Designing a minibinder against HrpV

The target is HrpV, a negative regulator of hrp gene expression in Pseudomonas. Its site combines a helix, neighbouring strands and several loops, with aromatic and aliphatic side chains lying among charged ones.

Target sequence: MEAASDVYLKRQMLIDNLVSGGCAHQQLCQGVTFGSCEAGTRKGITLQIASMALQSGQLERVLERRFEQALAFDGCYIYLDKQGSLIIWHALPTERQSLDNILSRMLSLANLQALDLLVTR

Starting binder, 91 residues: GEKREKIRSFIRRQKRVVEENKDDPKKFRKEMKKIADEVLDFAEETDDIDVFILYQASFAVLVFFSESGDISKAIKYWERYVKEFERLLDQ

Co-folded model of the target and the binder:
Amino acid sequence: MEAASDVYLKRQMLIDNLVSGGCAHQQLCQGVTFGSCEAGTRKGITLQIASMALQSGQLERVLERRFEQALAFDGCYIYLDKQGSLIIWHALPTERQSLDNILSRMLSLANLQALDLLVTR
Amino acid sequence: GEKREKIRSFIRRQKRVVEENKDDPKKFRKEMKKIADEVLDFAEETDDIDVFILYQASFAVLVFFSESGDISKAIKYWERYVKEFERLLDQ
Repeated sequence: MEAASDVYLKRQMLIDNLVSGGCAHQQLCQGVTFGSCEAGTRKGITLQIASMALQSGQLERVLERRFEQALAFDGCYIYLDKQGSLIIWHALPTERQSLDNILSRMLSLANLQALDLLVTR
Repeated sequence: GEKREKIRSFIRRQKRVVEENKDDPKKFRKEMKKIADEVLDFAEETDDIDVFILYQASFAVLVFFSESGDISKAIKYWERYVKEFERLLDQ
């Protein structure tokens, strides 16, 4: 089991890299990764669930959750990439202190809160 | 720009489908799928997150709401998503 301090440090390194505008990448578990991307003229954060890690019906459940709880997940956008991975995208905020909340909301939308509980709030 | 105008053109076509077919789930699904396929082709050509996001909104309408027969949920989801997406485009 990875120590809770190691998970915390990896999350802080991800946040630091996102703030600096560099490439950011953190694998949370097999097939589940936070990353950074530039989409046209906007910078964003991705939570990627590889197609091999998706369960049957998971896409529908994530879309339903986004619809039913639209205010809670405002700013999160969902798509499939060319490889069939489920992507949750959020624009990079202007303020660093918003990042931890945004990462937590992305995990919550994907029903991956267990990965967030290893990182103190 | 030319991308933003093409995206807005897709949204206008979706709006027309909603207005013209709200009482015909089969035709609604057919027309939305036609638009979604064109959006996906454009997303693949441009490799652009904005266009993939637009594609997913159209596809979500087809996959989740219109196949269940709940076309009014599909329209509500589409309206919310498009408003949020247009706000994102204006940033």

The binder meets the target mainly through its third and fourth helices. All structures and outcomes here are computed, so every binding verdict is a prediction rather than a measurement. Substitutions are always in the binder, and each mutant is built on and compared with the incumbent, the best design so far.

Suppose we are deciding whether to order Glu84Tyr: does it bind better or worse than the starting design? Prediction: worse. Glu84, on the fourth helix, forms a salt bridge with target Arg66. Tyrosine cannot supply that charge, which may explain the drop, but the mutant cannot be placed with confidence, so its contacts are unknown.

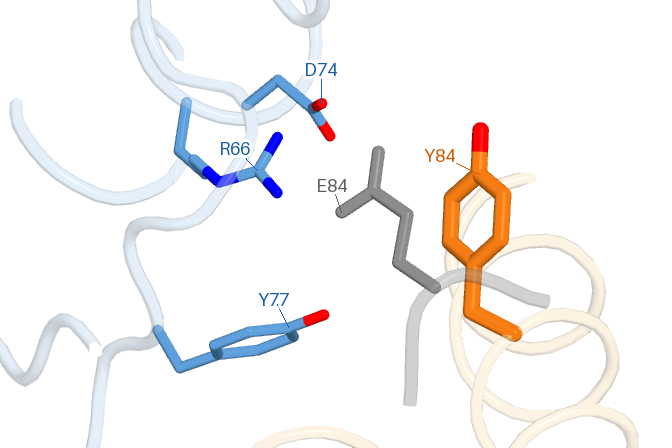
Glu84Tyr beside target Arg66, Asp74 and Tyr77, with the old side chain gray, the new one orange and the target's residues blue. Dashes in these pictures mark polar contacts in a single prediction; the discussion ignores those that don't recur across predictions.

Would Arg80Phe hurt how the binder sticks? Prediction: no, it should help greatly. Arg80, on the fourth helix, donates a hydrogen bond to the backbone of target Phe67. Phenylalanine instead lies against target Arg66, Phe67 and Ala70, and binder Tyr81 gains contact with target Leu63 and Arg66. Covering this largely nonpolar patch with a ring seems worth more than the hydrogen bond. This mutant becomes the incumbent.

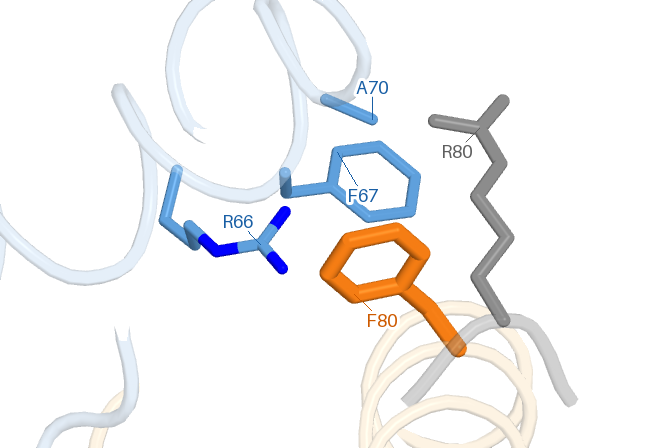
Arg80Phe with target Arg66, Phe67 and Ala70.

Is the mutant with Phe52Lys and Phe64Ile a weaker or stronger partner? Prediction: stronger, it appears. Both positions are on the third helix. Lysine rests on target Tyr79 as the ring did, while isoleucine only grazes target Leu63 and Glu64, which Phe64 pressed against. Elsewhere, binder Lys73 gains a salt bridge with target Glu64, and binder Gln56 reaches target Tyr77. Neither substitution can take the credit alone, and both are carried forward.

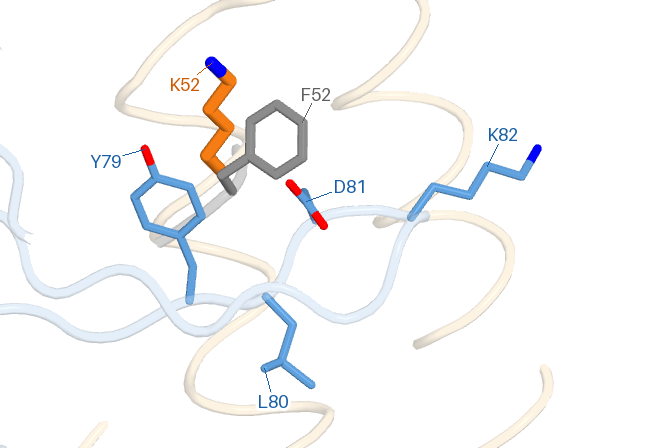
Phe52Lys with target Tyr79, Leu80, Asp81 and Lys82.

Before we order Leu88Ile, should we expect better or worse binding? Prediction: worse. Leu88, near the end of the fourth helix, nestles against target Arg42, Tyr77 and Trp89. Isoleucine keeps the backbone hydrogen bond to Arg42 but loses Trp89, and binder Glu84 loses its backbone hydrogen bond to target Tyr77. A side chain that branches close to the backbone may fit this spot less well.

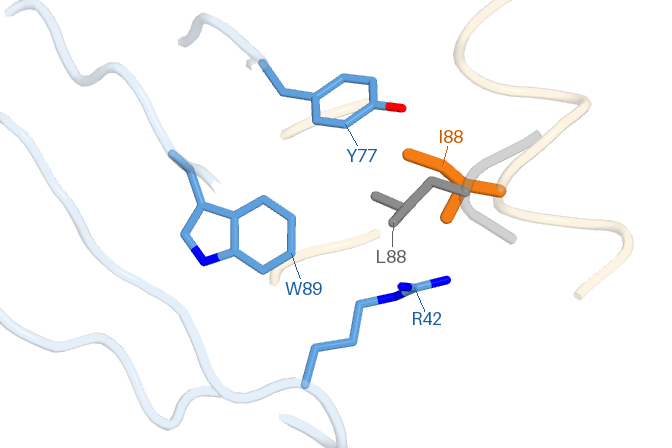
Leu88Ile with target Arg42, Tyr77 and Trp89.

Would Lys52Tyr with Phe59Leu hurt binding? Prediction: no, likely no real effect. Tyrosine takes over lysine's contact with target Tyr79. At position 59, on the third helix, leucine retains target Leu59, Tyr79 and Leu80 but gives up the ring's reach to target Leu63 and Ile78. The substitutions may each be mild, or they may cancel. The incumbent stays.

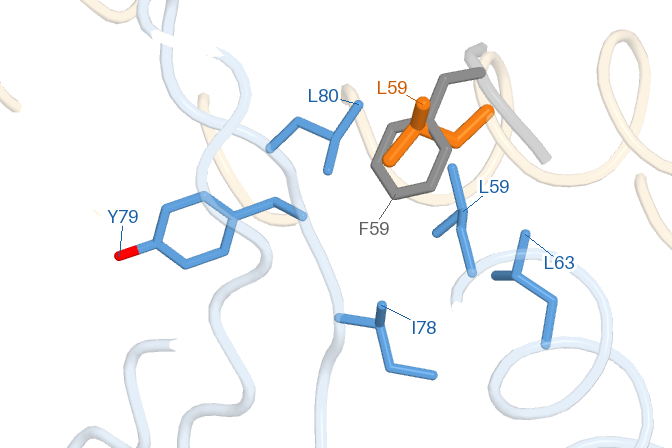
Phe59Leu with target Leu59, Leu63, Ile78, Tyr79 and Leu80.

Do Asp48Asn, Asp50Asn, Ile64Thr and Arg87Gly together make a weaker or stronger partner? Prediction: much weaker. Salt bridges vanish between binder Asp50 and target Arg42, and between binder Arg87 and target Asp74. Loop residue 48 loses its light touch on target Gly40 and Thr41, and Thr64 only brushes target Glu60. The lost charge pairs are plausible causes, though we cannot divide the blame.

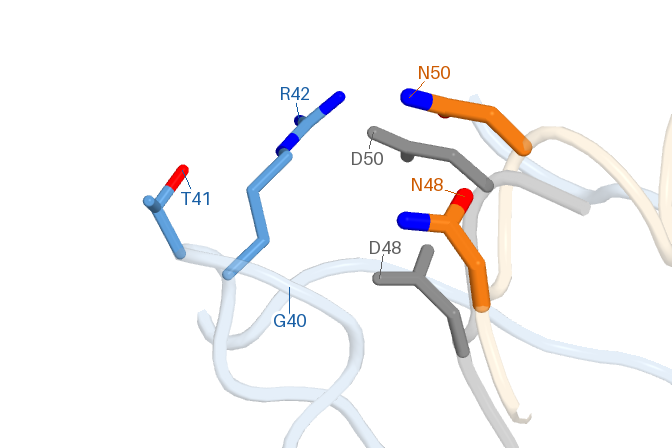
Asp50Asn and Asp48Asn with target Gly40, Thr41 and Arg42.

If we order Lys52Val, Ile53Gln, Phe59Trp and Leu89Asp in one mutant, does binding improve or drop? Prediction: it drops sharply. Val52 still meets target Tyr79, and Trp59 keeps most of phenylalanine's partners. But Ile53, on the third helix, sat against target Tyr77 and Trp89, whereas glutamine only skims target Arg42 and Tyr77. Asp89 loses a faint contact with that arginine, and binder Leu88 lets go of target Trp89. Disrupted nonpolar packing around the tryptophan is a reasonable suspect.

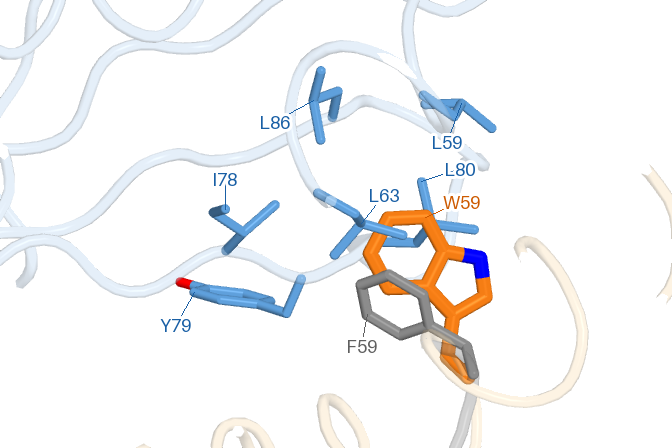
Phe59Trp with target Leu59, Leu63, Ile78, Tyr79 and Leu80.

Would Asp48Met with Asp50Gly hurt? Prediction: yes, badly. Neither new residue holds on to the target. The salt bridge to target Arg42 goes, binder Ile49 loses that arginine too, and binder Ile53 loses target Trp89. This suggests that Asp50, early in the third helix, anchors its neighbourhood, although Asp48 changes with it both times.

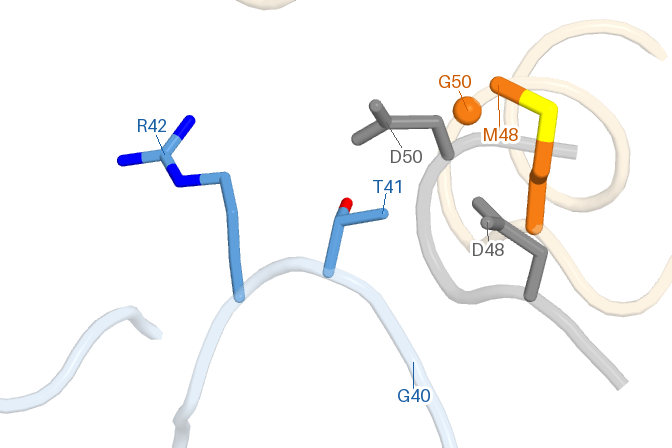
Asp50Gly and Asp48Met with target Gly40, Thr41 and Arg42.

Is the mutant with Gln56Gly, Phe59Leu, Lys76Arg and Arg87Lys a weaker or stronger partner? Prediction: stronger, it appears. On the third helix, glycine gives up glutamine's hydrogen bond to the backbone of target Ile78, and binder Leu59 keeps only target Leu80. On the fourth, Arg76 grazes target Phe67 as lysine did, and Lys87 preserves the salt bridge with target Asp74. These thinner contacts do not explain the gain. All four substitutions pass into the new incumbent.

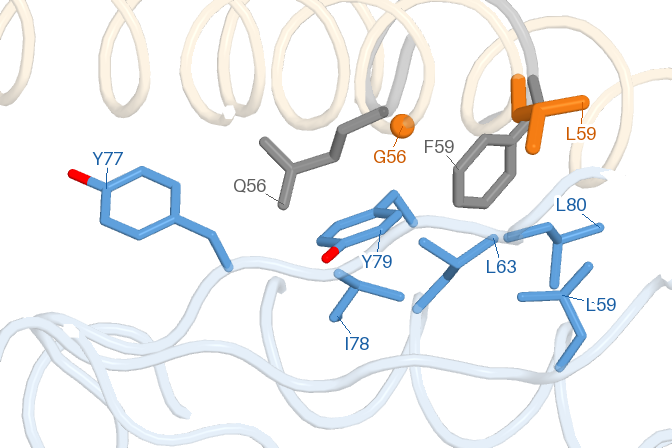
Phe59Leu and Gln56Gly with target Leu59, Leu63, Tyr77, Ile78, Tyr79 and Leu80.

Thinking of ordering Lys73Leu, would we get better or worse binding? Prediction: neither, it is about the same. The fourth helix loses its salt bridge to target Glu64, and leucine finds no lasting partner, while binder Arg76 settles against target Phe67. That bridge appears dispensable, perhaps because water competes for both charges. We keep the incumbent.

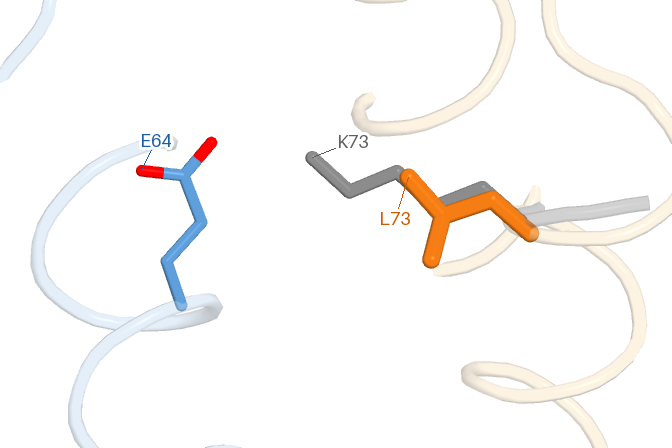
Lys73Leu with target Glu64.

Would Asp47Pro hurt the binder's hold? Prediction: no, likely no real effect. Asp47, in the loop before the third helix, only brushes target Ala39 and Gly40, and proline makes no consistent contact. There seems little to lose here, and loops often accommodate proline. The incumbent stands.

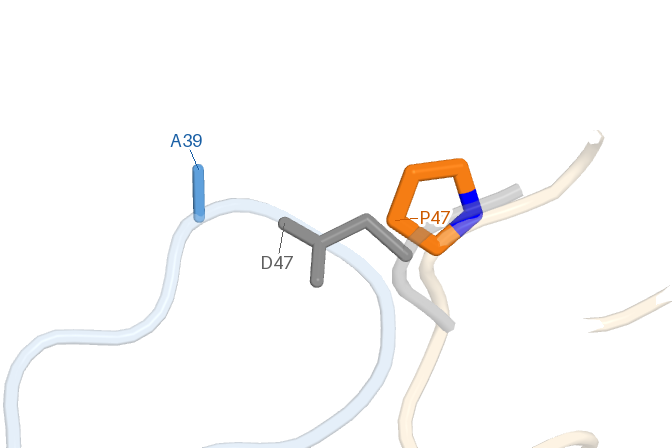
Asp47Pro with target Ala39.

Is Glu67Ala a weaker or stronger partner? Prediction: apparently neither. Glu67, on the third helix, leans on target Glu60 and sits near the like charge of target Glu64. Alanine keeps the contact and removes the charge, while binder Glu44 loses touch with target Lys82. Any relief from repulsion seems small or offset, and the substitution is not kept.

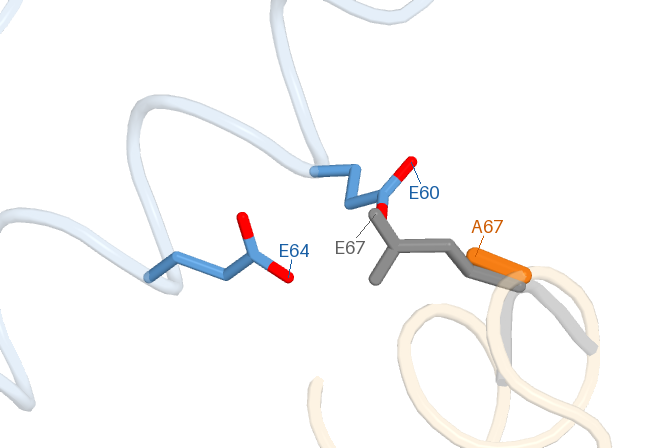
Glu67Ala with target Glu60 and Glu64.

Say we order Leu88Tyr: does it bind better or worse than the incumbent? Prediction: about the same. Tyrosine retains leucine's contacts with target Arg42, Tyr77 and Trp89 and adds a hydrogen bond to Arg42. Binder Glu84 loses its backbone hydrogen bond to target Tyr77, as it did with isoleucine, so that loss alone probably does not explain the earlier drop. There is apparently room for a ring, but leucine stays.

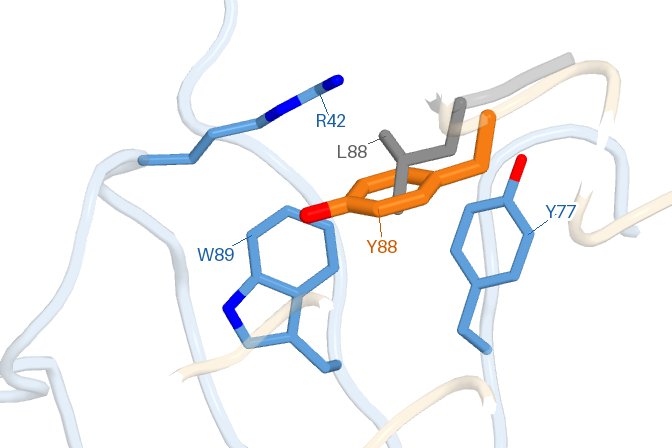
Leu88Tyr with target Arg42, Tyr77 and Trp89.

Would Leu59His, Ala60Ile, Arg76Glu and Lys87Leu together hurt? Prediction: yes, they should. His59 still meets target Leu80, Ile60 still meets target Leu63, and Glu76 lies against target Phe67. The clear loss is the salt bridge from position 87 to target Asp74, although binder Glu44 gains one with target Lys82. Shedding positive charge beside an acidic part of the target may contribute, as may the more polar residue at 59.

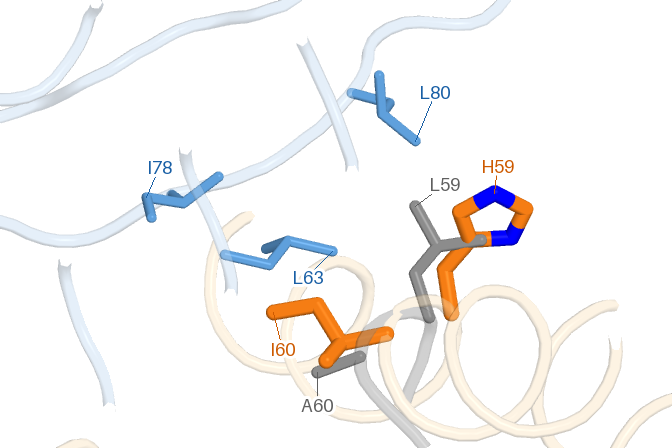
Ala60Ile and Leu59His with target Leu63, Ile78 and Leu80.

Do Glu67Asp, Arg76Gln, Phe80Asp and Phe85Leu make a weaker or stronger partner? Prediction: weaker, it appears. Asp67 remains near target Glu64, Gln76 slips off target Phe67, and Leu85 grazes target Tyr77 as before. Asp80 keeps target Phe67 but loses Arg66 and Ala70, and binder Tyr81 shifts from target Leu63 and Arg66 toward Phe67 and Ile78. Given the result for Arg80Phe alone, removing that ring is the likeliest cause.

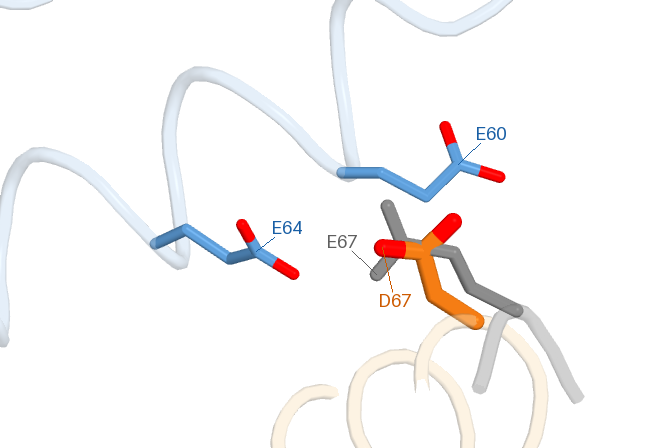
Glu67Asp with target Glu60 and Glu64.

For an order combining Ala60Leu, Glu67Ser, Leu88Ile and Leu89Tyr, is binding better or worse? Prediction: far worse. Leu60 keeps target Leu63, Ser67 loosens from target Glu60, and Tyr89 skims target Arg42 as leucine did. Ile88 retains all of leucine's partners this time, including target Trp89. The contacts do not account for so large a fall, though Leu88Ile is also unfavorable by itself.

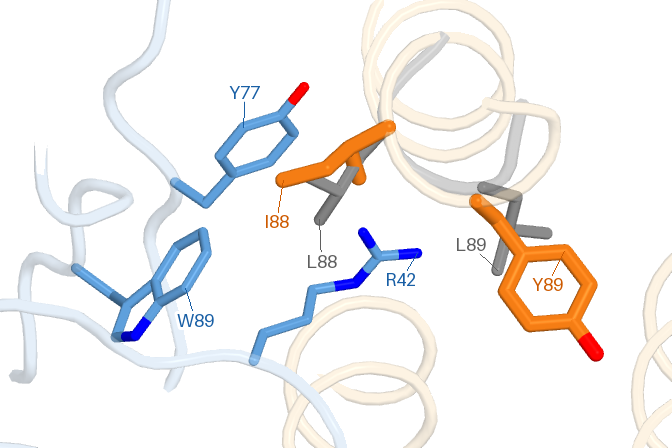
Leu88Ile and Leu89Tyr with target Arg42, Tyr77 and Trp89.

Would Ala60Pro hurt? Prediction: no, likely no real effect. Proline touches target Leu63 more lightly than alanine does, while binder Leu59 gains target Leu63, Ile78 and Tyr79, perhaps compensating. Proline usually strains a helix, so this tolerance within the third helix deserves caution. Alanine stays.

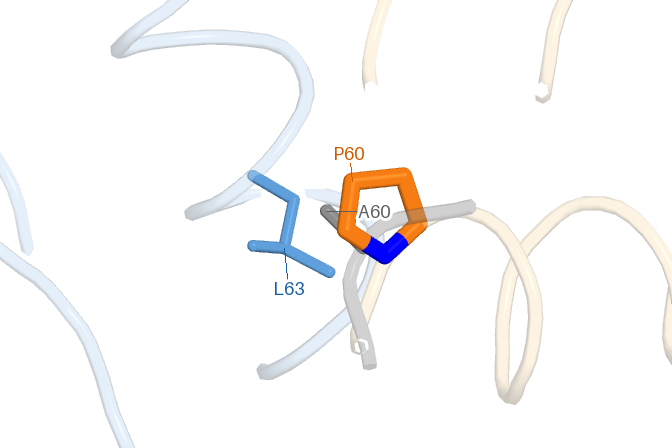
Ala60Pro with target Leu63.

Is Leu59Ile a weaker or stronger partner? Prediction: apparently neither. Isoleucine loosens the contact with target Leu80, and binder Glu44 gains a salt bridge with target Lys82. Position 59 seems less sensitive to this change of shape than position 88. The incumbent is retained.

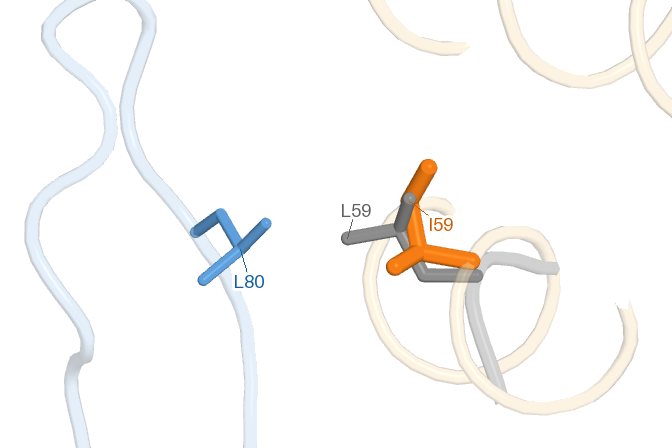
Leu59Ile with target Leu80.

The best design overall carries Phe52Lys, Gln56Gly, Phe59Leu, Phe64Ile, Lys76Arg, Arg80Phe and Arg87Lys. It is predicted to bind far better than the start, with a confidently modelled interface.

Final sequence: GEKREKIRSFIRRQKRVVEENKDDPKKFRKEMKKIADEVLDFAEETDDIDVKILYGASLAVLVIFSESGDISKAIRYWEFYVKEFEKLLDQ

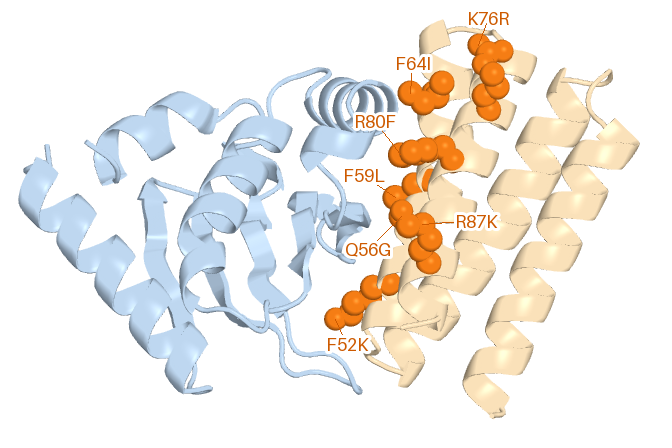
The final complex, with the target pale blue, the binder pale orange and the side chains that differ from the start as orange spheres.

So what does HrpV want from a binder? The predictions favor nonpolar cover for its helix. Phenylalanine at binder position 80, against target Arg66, Phe67 and Ala70, has the clearest support, with binder Tyr77 and Tyr81 adding contacts nearby. Around target Tyr77 and Trp89, they favor isoleucine at binder position 53 and leucine or tyrosine at 88.

They also favor matching charges: binder Asp50 with target Arg42, binder Glu84 with target Arg66, and lysine or arginine at binder position 87 with target Asp74. The evidence for 50 and 87 comes only from combined substitutions, and the mutant at 84 has an uncertain structure. Binder positions 47, 67 and 73 look forgiving, and 59 accepts either leucine or isoleucine.

The predictions argue against removing those matched charges, placing a charged residue at 80 or using isoleucine at 88. More tentatively, they discourage a polar residue at 53 and bulky aliphatic residues at 60, which appear only alongside other substitutions.